# Designing a minibinder for a Rap1a domain protein

The target is a Rap1a immunity protein domain-containing protein from an Acetobacteraceae bacterium.

Target sequence: MKFSIKKSVLLASLLPAACFFFSSPQASAQRISKINGETLNHLCSTPKQFPICDAYLSGVADSEVWAAKYDEKVTRQAVPEAFCVPPAQSLGQMRGLVSAWLKAHPETGKAPAGKAVYLALHGSYPCQGAAAEKPETEAQKAQ

Starting binder: GFDFSDEDDLMKVFFLLRQILKKPGGDEEFFIQFAHFKLALDKGDSKGALKALKKIVKNFKDKYEPAKELLEIIDKN

Structure prediction before any mutation:
């Protein structure tokens, strides 16, 4: 037992410098600077933070809508959206559904906030069928 | 100045932001500036929206293609 210390000391002197320099501060700084599903759920459950939560959620919803329009313009083919938020949906209703979904899916708490919102919107606002890029009511009227 | 009333520019900006949004390793600065971008856009504040986009792009060192393309749109205006 005591006789193995000399060999371990040589290896330890090389490893401590590398570990301190490469592994500790970079991992901690990267984790601290991230917004994840847990942080998002907290923001979307705190009334003083509702304006920033609502802006983020509606921005993500807009990104899917506008990006699908861009894809369709470039490819000249309909592109399915990942979720279908009804036009009449209020920001408060969307915040409530996303918050409830995140609470029900704690496994998404470690995911980046953008991914967590996509999963929450996909689960909360399913589109009709494989080609449901339009709301059901608009598609029914078109027929 | 950059004018978000042009639907072609708006579509492309949101397409690029969606790519950045889905990128693994999202950070607090992107979250904050993306929310500020949306708030400015809703108010018709083109200068505020452009400022938020510039801050988003700063985080990517001009080597991530969606951010590089976004910078090109910003610099055109």
């Amino acid at each position: 037992m005591k006789f193995s210390i000399k060999k371990s000391v040589l290896l330890a002197s090389l490893l401590p410098a590398a570990c301190f320099f490469f592994s500790s501060p970079q991992a901690s700084a990267q984790r601290i600077s991230k917004i994840n599903g847990e942080t998002l759920n907290h923001l979307c459950s705190t009334p003083k933070q509702f304006p920033i939560c609502d802006a983020y959620l509606s921005g993500v919803a807009d990104s899917e809508v506008w990006a699908a329009k861009y894809d369709e313009k470039v490819t000249r083919q309909a592109v399915p959206e990942a979720f279908c938020v009804p036009p009449a949906q209020s920001l408060g209703q969307m915040r409530g559904l996303v918050s409830a979904w995140l609470k029900a899916h704690p496994e998404t708490g470690k995911a980046p906030a953008g991914k967590a919102v996509y999963l929450a919107l996909h689960g909360s606002y399913p589109c009709q069928g494989a080609a449901a890029e339009k709301p059901e009511t608009e598609a029914q009227k078109a027929q | 100045g950059f004018d978000f009333s042009d639907e072609d520019d708006l579509m492309k900006v949101f397409f690029l932001l969606r790519q950045i949004l889905k990128k693994p390793g999202g950070d607090e600065e992107f979250f904050i500036q993306f929310a500020h971008f949306k708030l400015a856009l809703d108010k018709g504040d083109s200068k505020g929206a452009l400022k938020a986009l510039k801050k988003i792009v700063k985080n990517f060192k001009d080597k991530y293609e969606p951010a590089k393309e976004l910078l090109e749109i910003i610099d055109k205006n």

All structures and binding changes here come from computational modelling, not measurement.

## Round 1

Do three replacements, K to Y at position 12, D to Q at position 27 and A to E at position 35, improve on the starting binder? No, they are a large predicted step backward. Binder K12 originally rests on target Y70 and A35 on target I52, while D27 has no steady partner. The variant has no reliable placement, and the replacements cannot be judged separately. The starting binder remains the parent sequence, the best design so far.

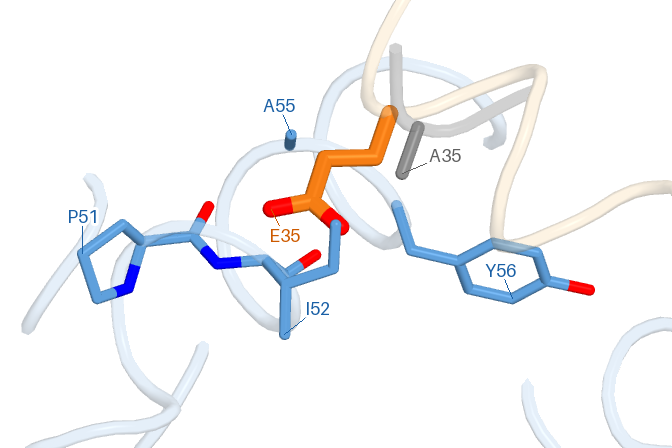
A to E at position 35, overlaid on the earlier pose near target I52 and Y56, with the old side chain gray, the new one orange and target residues blue. These views use one predicted model apiece and draw its polar contacts as dashes; only those that persist from model to model count as bonds in the text.

## Round 2

Does combining F to P at position 14, R to D at position 18 and L to K at position 39 cost any binding? Yes, the predicted loss is large, so the parent sequence stays. Binder F14 lies against target D62, S63 and W66, R18 forms salt bridges with target E64 and D71, and L39 touches target A55. The variant finds no convincing pose. Proline may disrupt the first helix, aspartate may repel the target's acids, and lysine adds charge at a nonpolar contact.

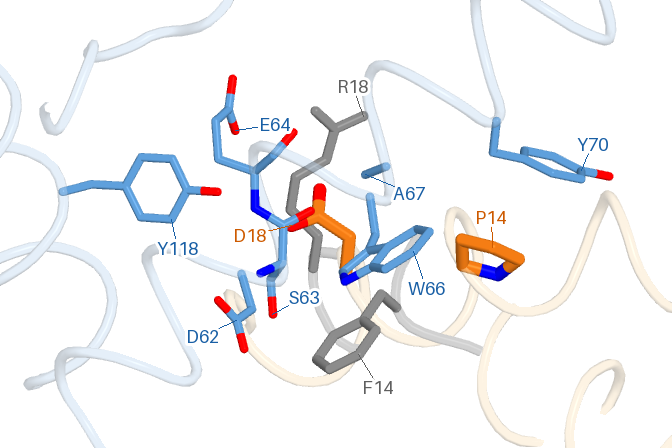
F to P at position 14 and R to D at position 18, overlaid on the earlier pose near target E64 and W66.

## Round 3

Would you regret ordering D to Q at position 27 alone? Probably, as predicted binding gets much worse. This binder loop position goes from no steady contact to grazing target Y56, P112 and G114. Meanwhile, binder R18 loses target Y118 and binder F31 loses target L40. The aspartate may help shape the loop, and it is retained.

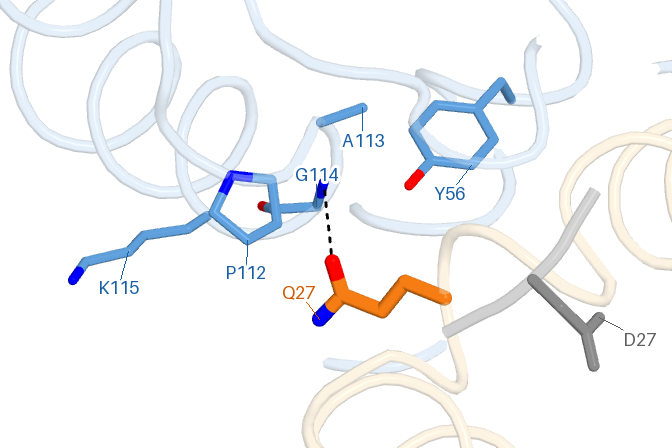
D to Q at position 27 near target Y56, P112 and G114, with the old binder overlaid on the new pose.

## Round 4

Does K to W at position 12 reduce affinity? Yes, predicted affinity falls sharply, and lysine stays. Both side chains touch target Y70, but with tryptophan the binder shifts and its K22 leaves target Y118. The bulky ring may fit only by moving the helix.

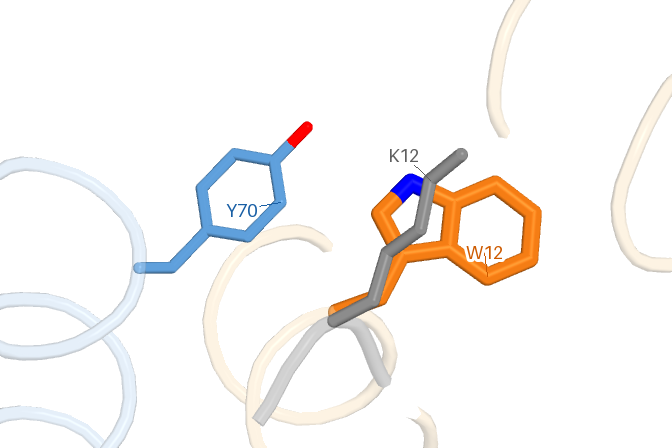
K to W at position 12 beside target Y70, with the old binder overlaid on the new pose.

## Round 5

D to W at position 27: keep or toss? Toss, because modelled binding worsens greatly. Unlike aspartate, tryptophan reaches target Y56, V60, G114 and Y118, with a backbone hydrogen bond to Y56. However, the binder moves: its R18 loses target D71 and Y118, and its L21 loses target Y56. As with glutamine, new contacts here seem to come at the expense of established ones.

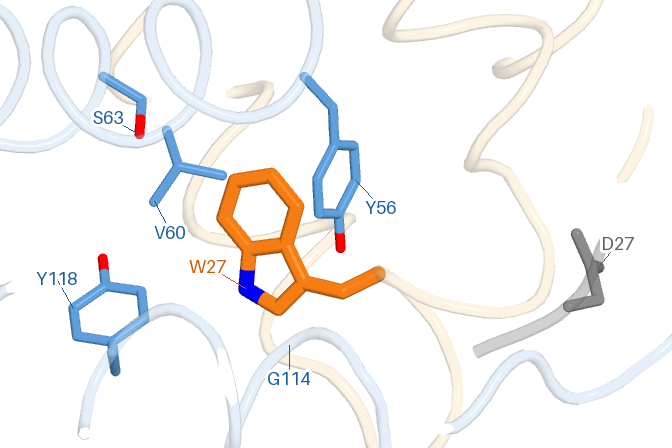
D to W at position 27 among target Y56, V60 and Y118, with the old binder overlaid on the new pose.

## Round 6

Does the binder hold on more tightly with L to A at position 21? No, predicted binding is far weaker, so leucine stays. From the first helix, binder L21 covers target Y56 and V60, whereas the alanine variant has no dependable pose. A methyl group is probably too short for this hydrophobic patch.

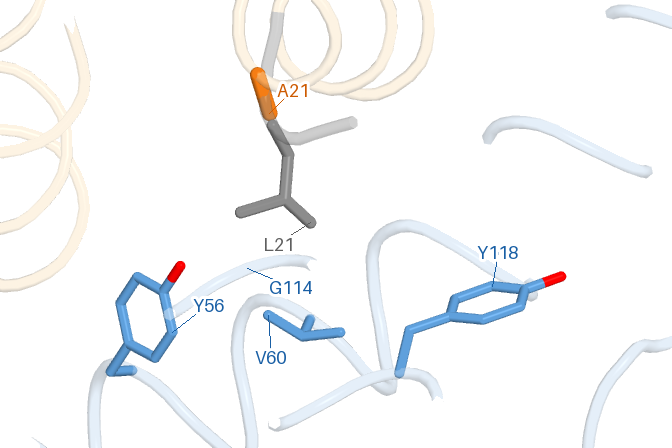
L to A at position 21 beside target Y56 and V60.

## Round 7

Is L to K at position 21 an improvement on the parent sequence? No, it is a major predicted setback and is dropped. Lysine is long enough, yet the model cannot place this variant with confidence. Its charge likely suits target Y56 and V60 poorly compared with leucine's nonpolar branches.

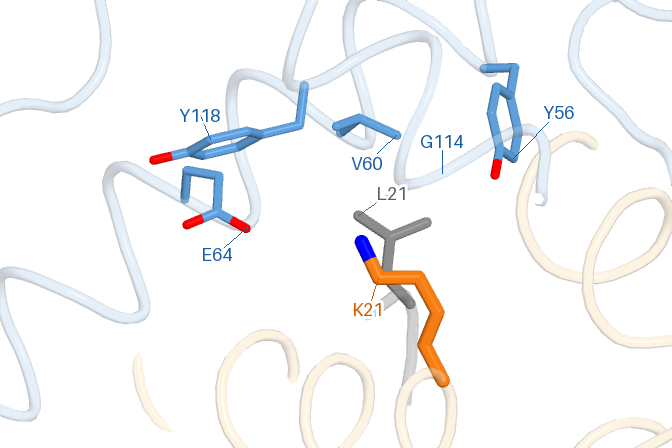
L to K at position 21 near target Y56, V60 and E64.

## Round 8

Do L to I at position 10, F to I at position 14 and F to H at position 31 cost anything together? Yes, much predicted binding is lost, and none is kept. Binder L10 and F14 share target W66, while F31, on the second helix, nestles among target I35, L40, L43 and Y56. The variant's placement is uncertain. Altered packing on W66 or a polar ring in that hydrophobic pocket could be responsible.

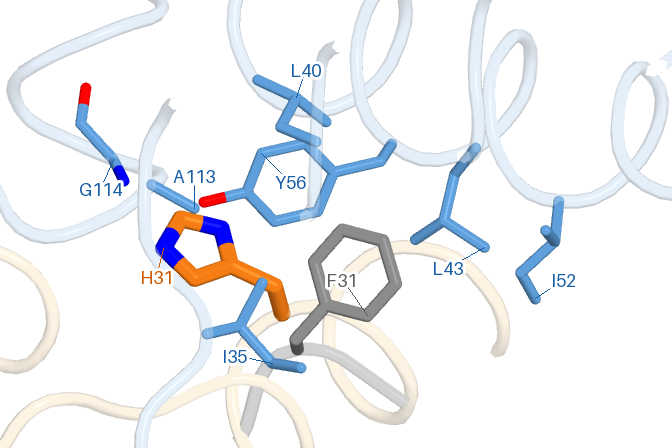
F to H at position 31, overlaid on the earlier pose among target I35, L40, L43 and Y56.

## Round 9

Is F to K at position 31 an order you would regret? Probably, since computed binding is far worse, and the parent sequence stands. Phenylalanine fills the pocket around target I35, L40, L43 and Y56, but lysine yields no trustworthy pose. Like the histidine variant, this suggests that the pocket favors a large nonpolar group.

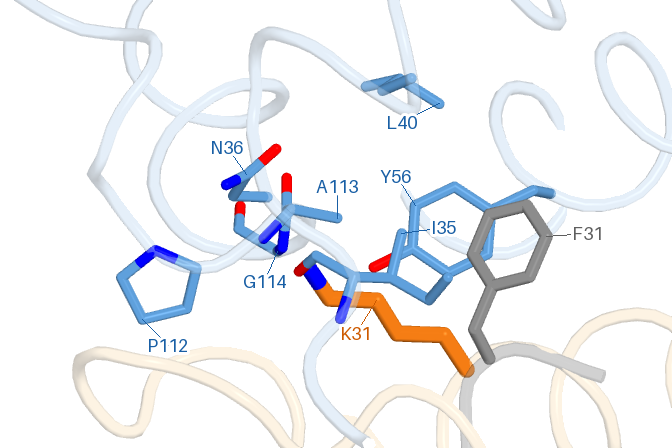
F to K at position 31, overlaid on the earlier pose near target I35, L40 and Y56.

## Round 10

Do F to T at position 14, L to F at position 21 and G to Y at position 25 reduce affinity? Yes, expected affinity drops steeply, and all are discarded. No clear pose survives. Threonine offers target W66 less surface, phenylalanine may crowd target Y56 and V60, and tyrosine may strain a binder loop whose glycine only brushes target P112. Their separate effects are unknown.

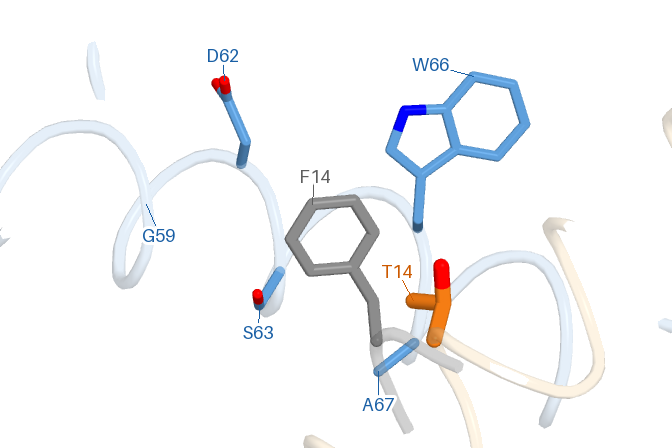
F to T at position 14 near target D62, S63 and W66.

## Round 11

Should we keep or toss M to L at position 11? Toss, as predicted binding worsens greatly. Leucine touches the same target residues as methionine, W66, K69 and Y70, but the binder shifts and its E7 loses W66. Leucine's branched shape may fit awkwardly, though the contacts hardly explain so large an effect.

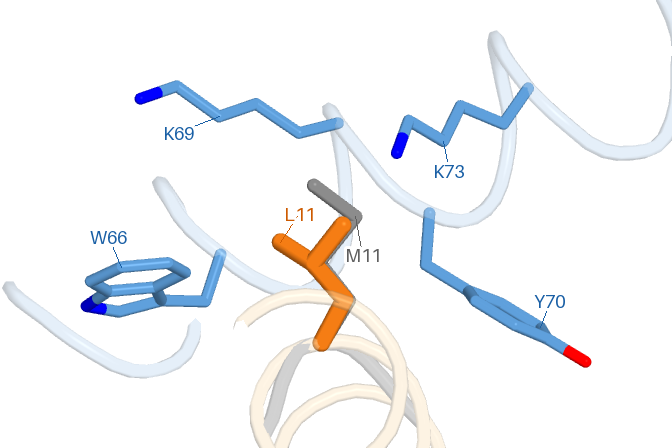
M to L at position 11 near target W66, K69 and Y70, with the old binder overlaid on the new pose.

## Round 12

Does M to S at position 11 give tighter binding? No, predicted binding is essentially unchanged, and the parent sequence keeps methionine. Serine still meets target W66 and Y70, giving up only K69. Taken with leucine, this suggests that an unobstructed fit matters more here than hydrophobic bulk.

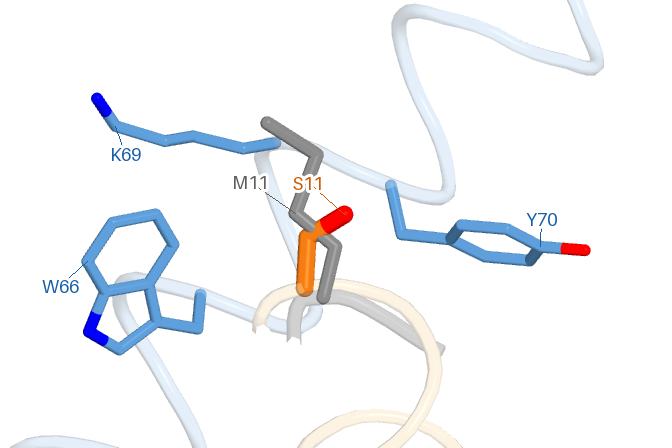
M to S at position 11 near target W66, K69 and Y70.

## Round 13

Is A to N at position 35 an improvement? No, the model predicts a large step backward, so alanine remains. It sits against target I52, while the asparagine variant has no settled pose. This spot probably lacks room for a larger polar group, which would also fit the earlier variant containing glutamate.

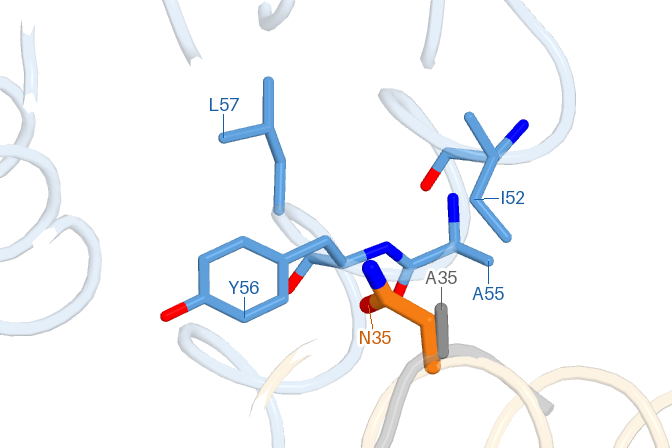
A to N at position 35, overlaid on the earlier pose near target I52, A55 and Y56.

## Round 14

Does R to Y at position 18 cost us anything? Yes, a great deal of predicted binding, so it is set aside. Tyrosine touches target S63 and hydrogen-bonds to target E64, but gives up arginine's salt bridges and its packing on target A67 and Y118. The binder also shifts, pulling its L21 off target V60. The long, rigid ring may be a poor fit.

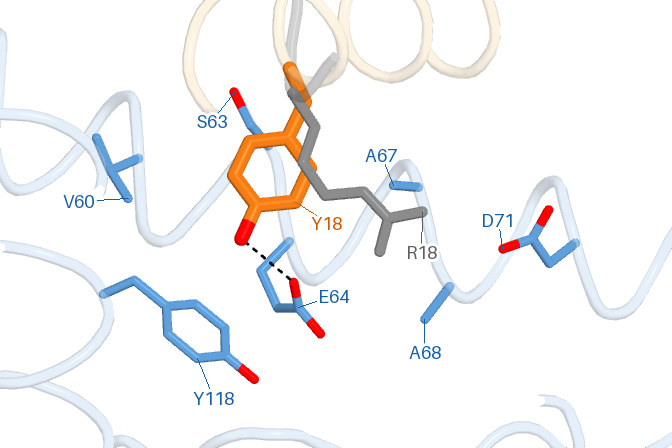
R to Y at position 18 near target S63, E64, D71 and Y118.

## Round 15

Would ordering L to G at position 21 be cause for regret? Probably, for modelled binding is much worse, and leucine stays again. Glycine has no side chain to offer target Y56 and V60 and may loosen the helix. As with alanine and lysine, no credible pose emerges.

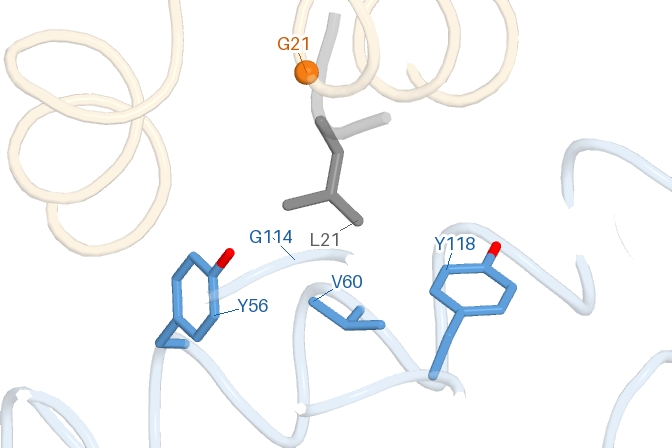
L to G at position 21 beside target Y56 and V60.

## Round 16

Does F to Y at position 15 reduce affinity? No, predicted affinity increases, and this variant becomes the parent sequence. Both rings lie against target A67, Y70 and D71. The added hydroxyl may suit this partly polar surface, but the unchanged contacts do not explain the gain.

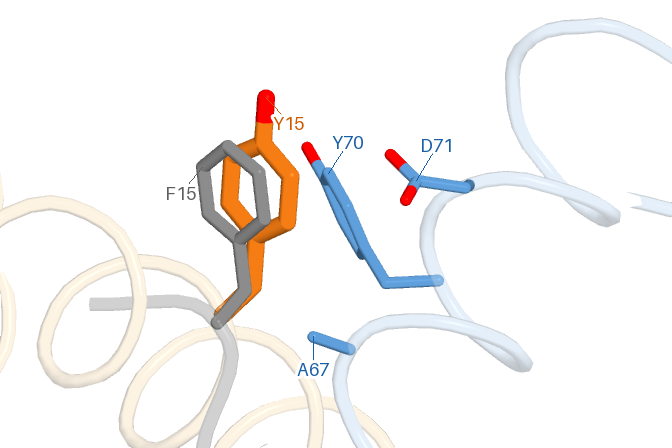
F to Y at position 15 beside target A67, Y70 and D71.

## Round 17

E to Y at position 28: keep or toss? Keep, because predicted binding improves, and it joins Y15 in the parent sequence. Glutamate touches target I32, S33 and I35 and hydrogen-bonds to the backbone of S33. Tyrosine lies along target S33, K34 and I35, with a backbone-to-backbone hydrogen bond to S33. Target K34 also gains a hydrogen bond from binder G25 and a salt bridge with binder D27. The ring may help settle the neighboring binder loop against this stretch.

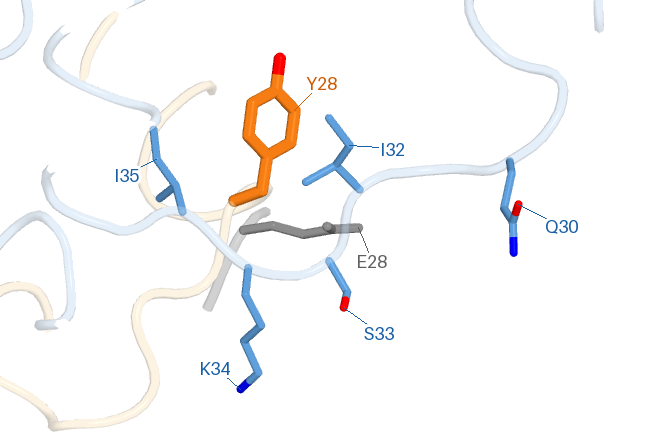
E to Y at position 28 along target I32, S33, K34 and I35.

## Round 18

Does the binder grip more tightly with R to H at position 18, P to A at position 24 and E to K at position 69? Yes, it is predicted to, and all three carry forward. Histidine trades arginine's salt bridges for hydrogen bonds to target E64 and Y118, and packs against target S63 and A67. Its compact ring may fit where tyrosine's does not.

Binder P24 skims target P112, but neither A24 nor binder position 69, before or after, has a steady partner. Binder G25 exchanges its bond to target K34 for backbone hydrogen bonds with target A113 and G114, perhaps because removing proline frees the loop. No single replacement can take the credit.

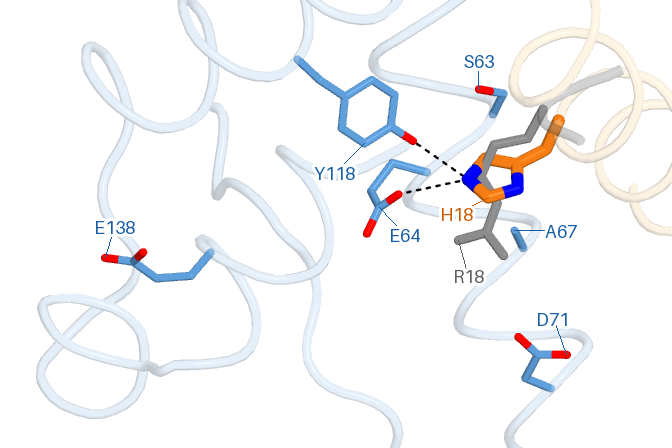
R to H at position 18 near target S63, E64, A67 and Y118.

## The resulting design

The best design overall carries Y15, H18, A24, Y28 and K69. Its interface is modelled with confidence, and its predicted binding is far better than the starting binder's.

Final binder: GFDFSDEDDLMKVFYLLHQILKKAGGDYEFFIQFAHFKLALDKGDSKGALKALKKIVKNFKDKYEPAKKLLEIIDKN

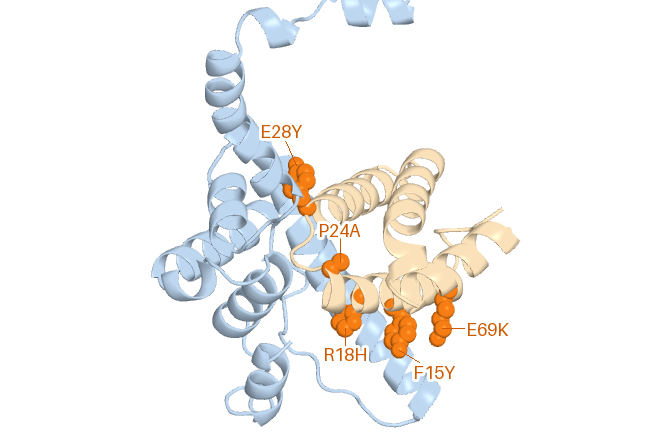
The final complex, with the target pale blue, the binder pale orange and side chains that differ from the start as orange spheres.

## What this target wants

The predictions favor a hydrophobic core of binder L21 on target V60, F31 among target I35, L40, L43, I52 and Y56, and a small A35 beside it. Binder F14 on target W66 and F34 on target Y56 and V60 extend that core, although neither is tested alone. Binder D8 and K38 supply salt bridges to target K73 and D62.

Around the core, the predictions favor tyrosine at binder positions 15 and 28. They also favor H18, bonding to target E64 and Y118, at least alongside A24 and K69. Position 11 tolerates methionine or serine.

They argue against shrinking or charging binder position 21, putting charge at 31, or placing larger polar groups at 35. Leucine at 11, tryptophan at 12, tyrosine at 18 and glutamine or tryptophan at 27 are also disfavored, even though each still reaches the target.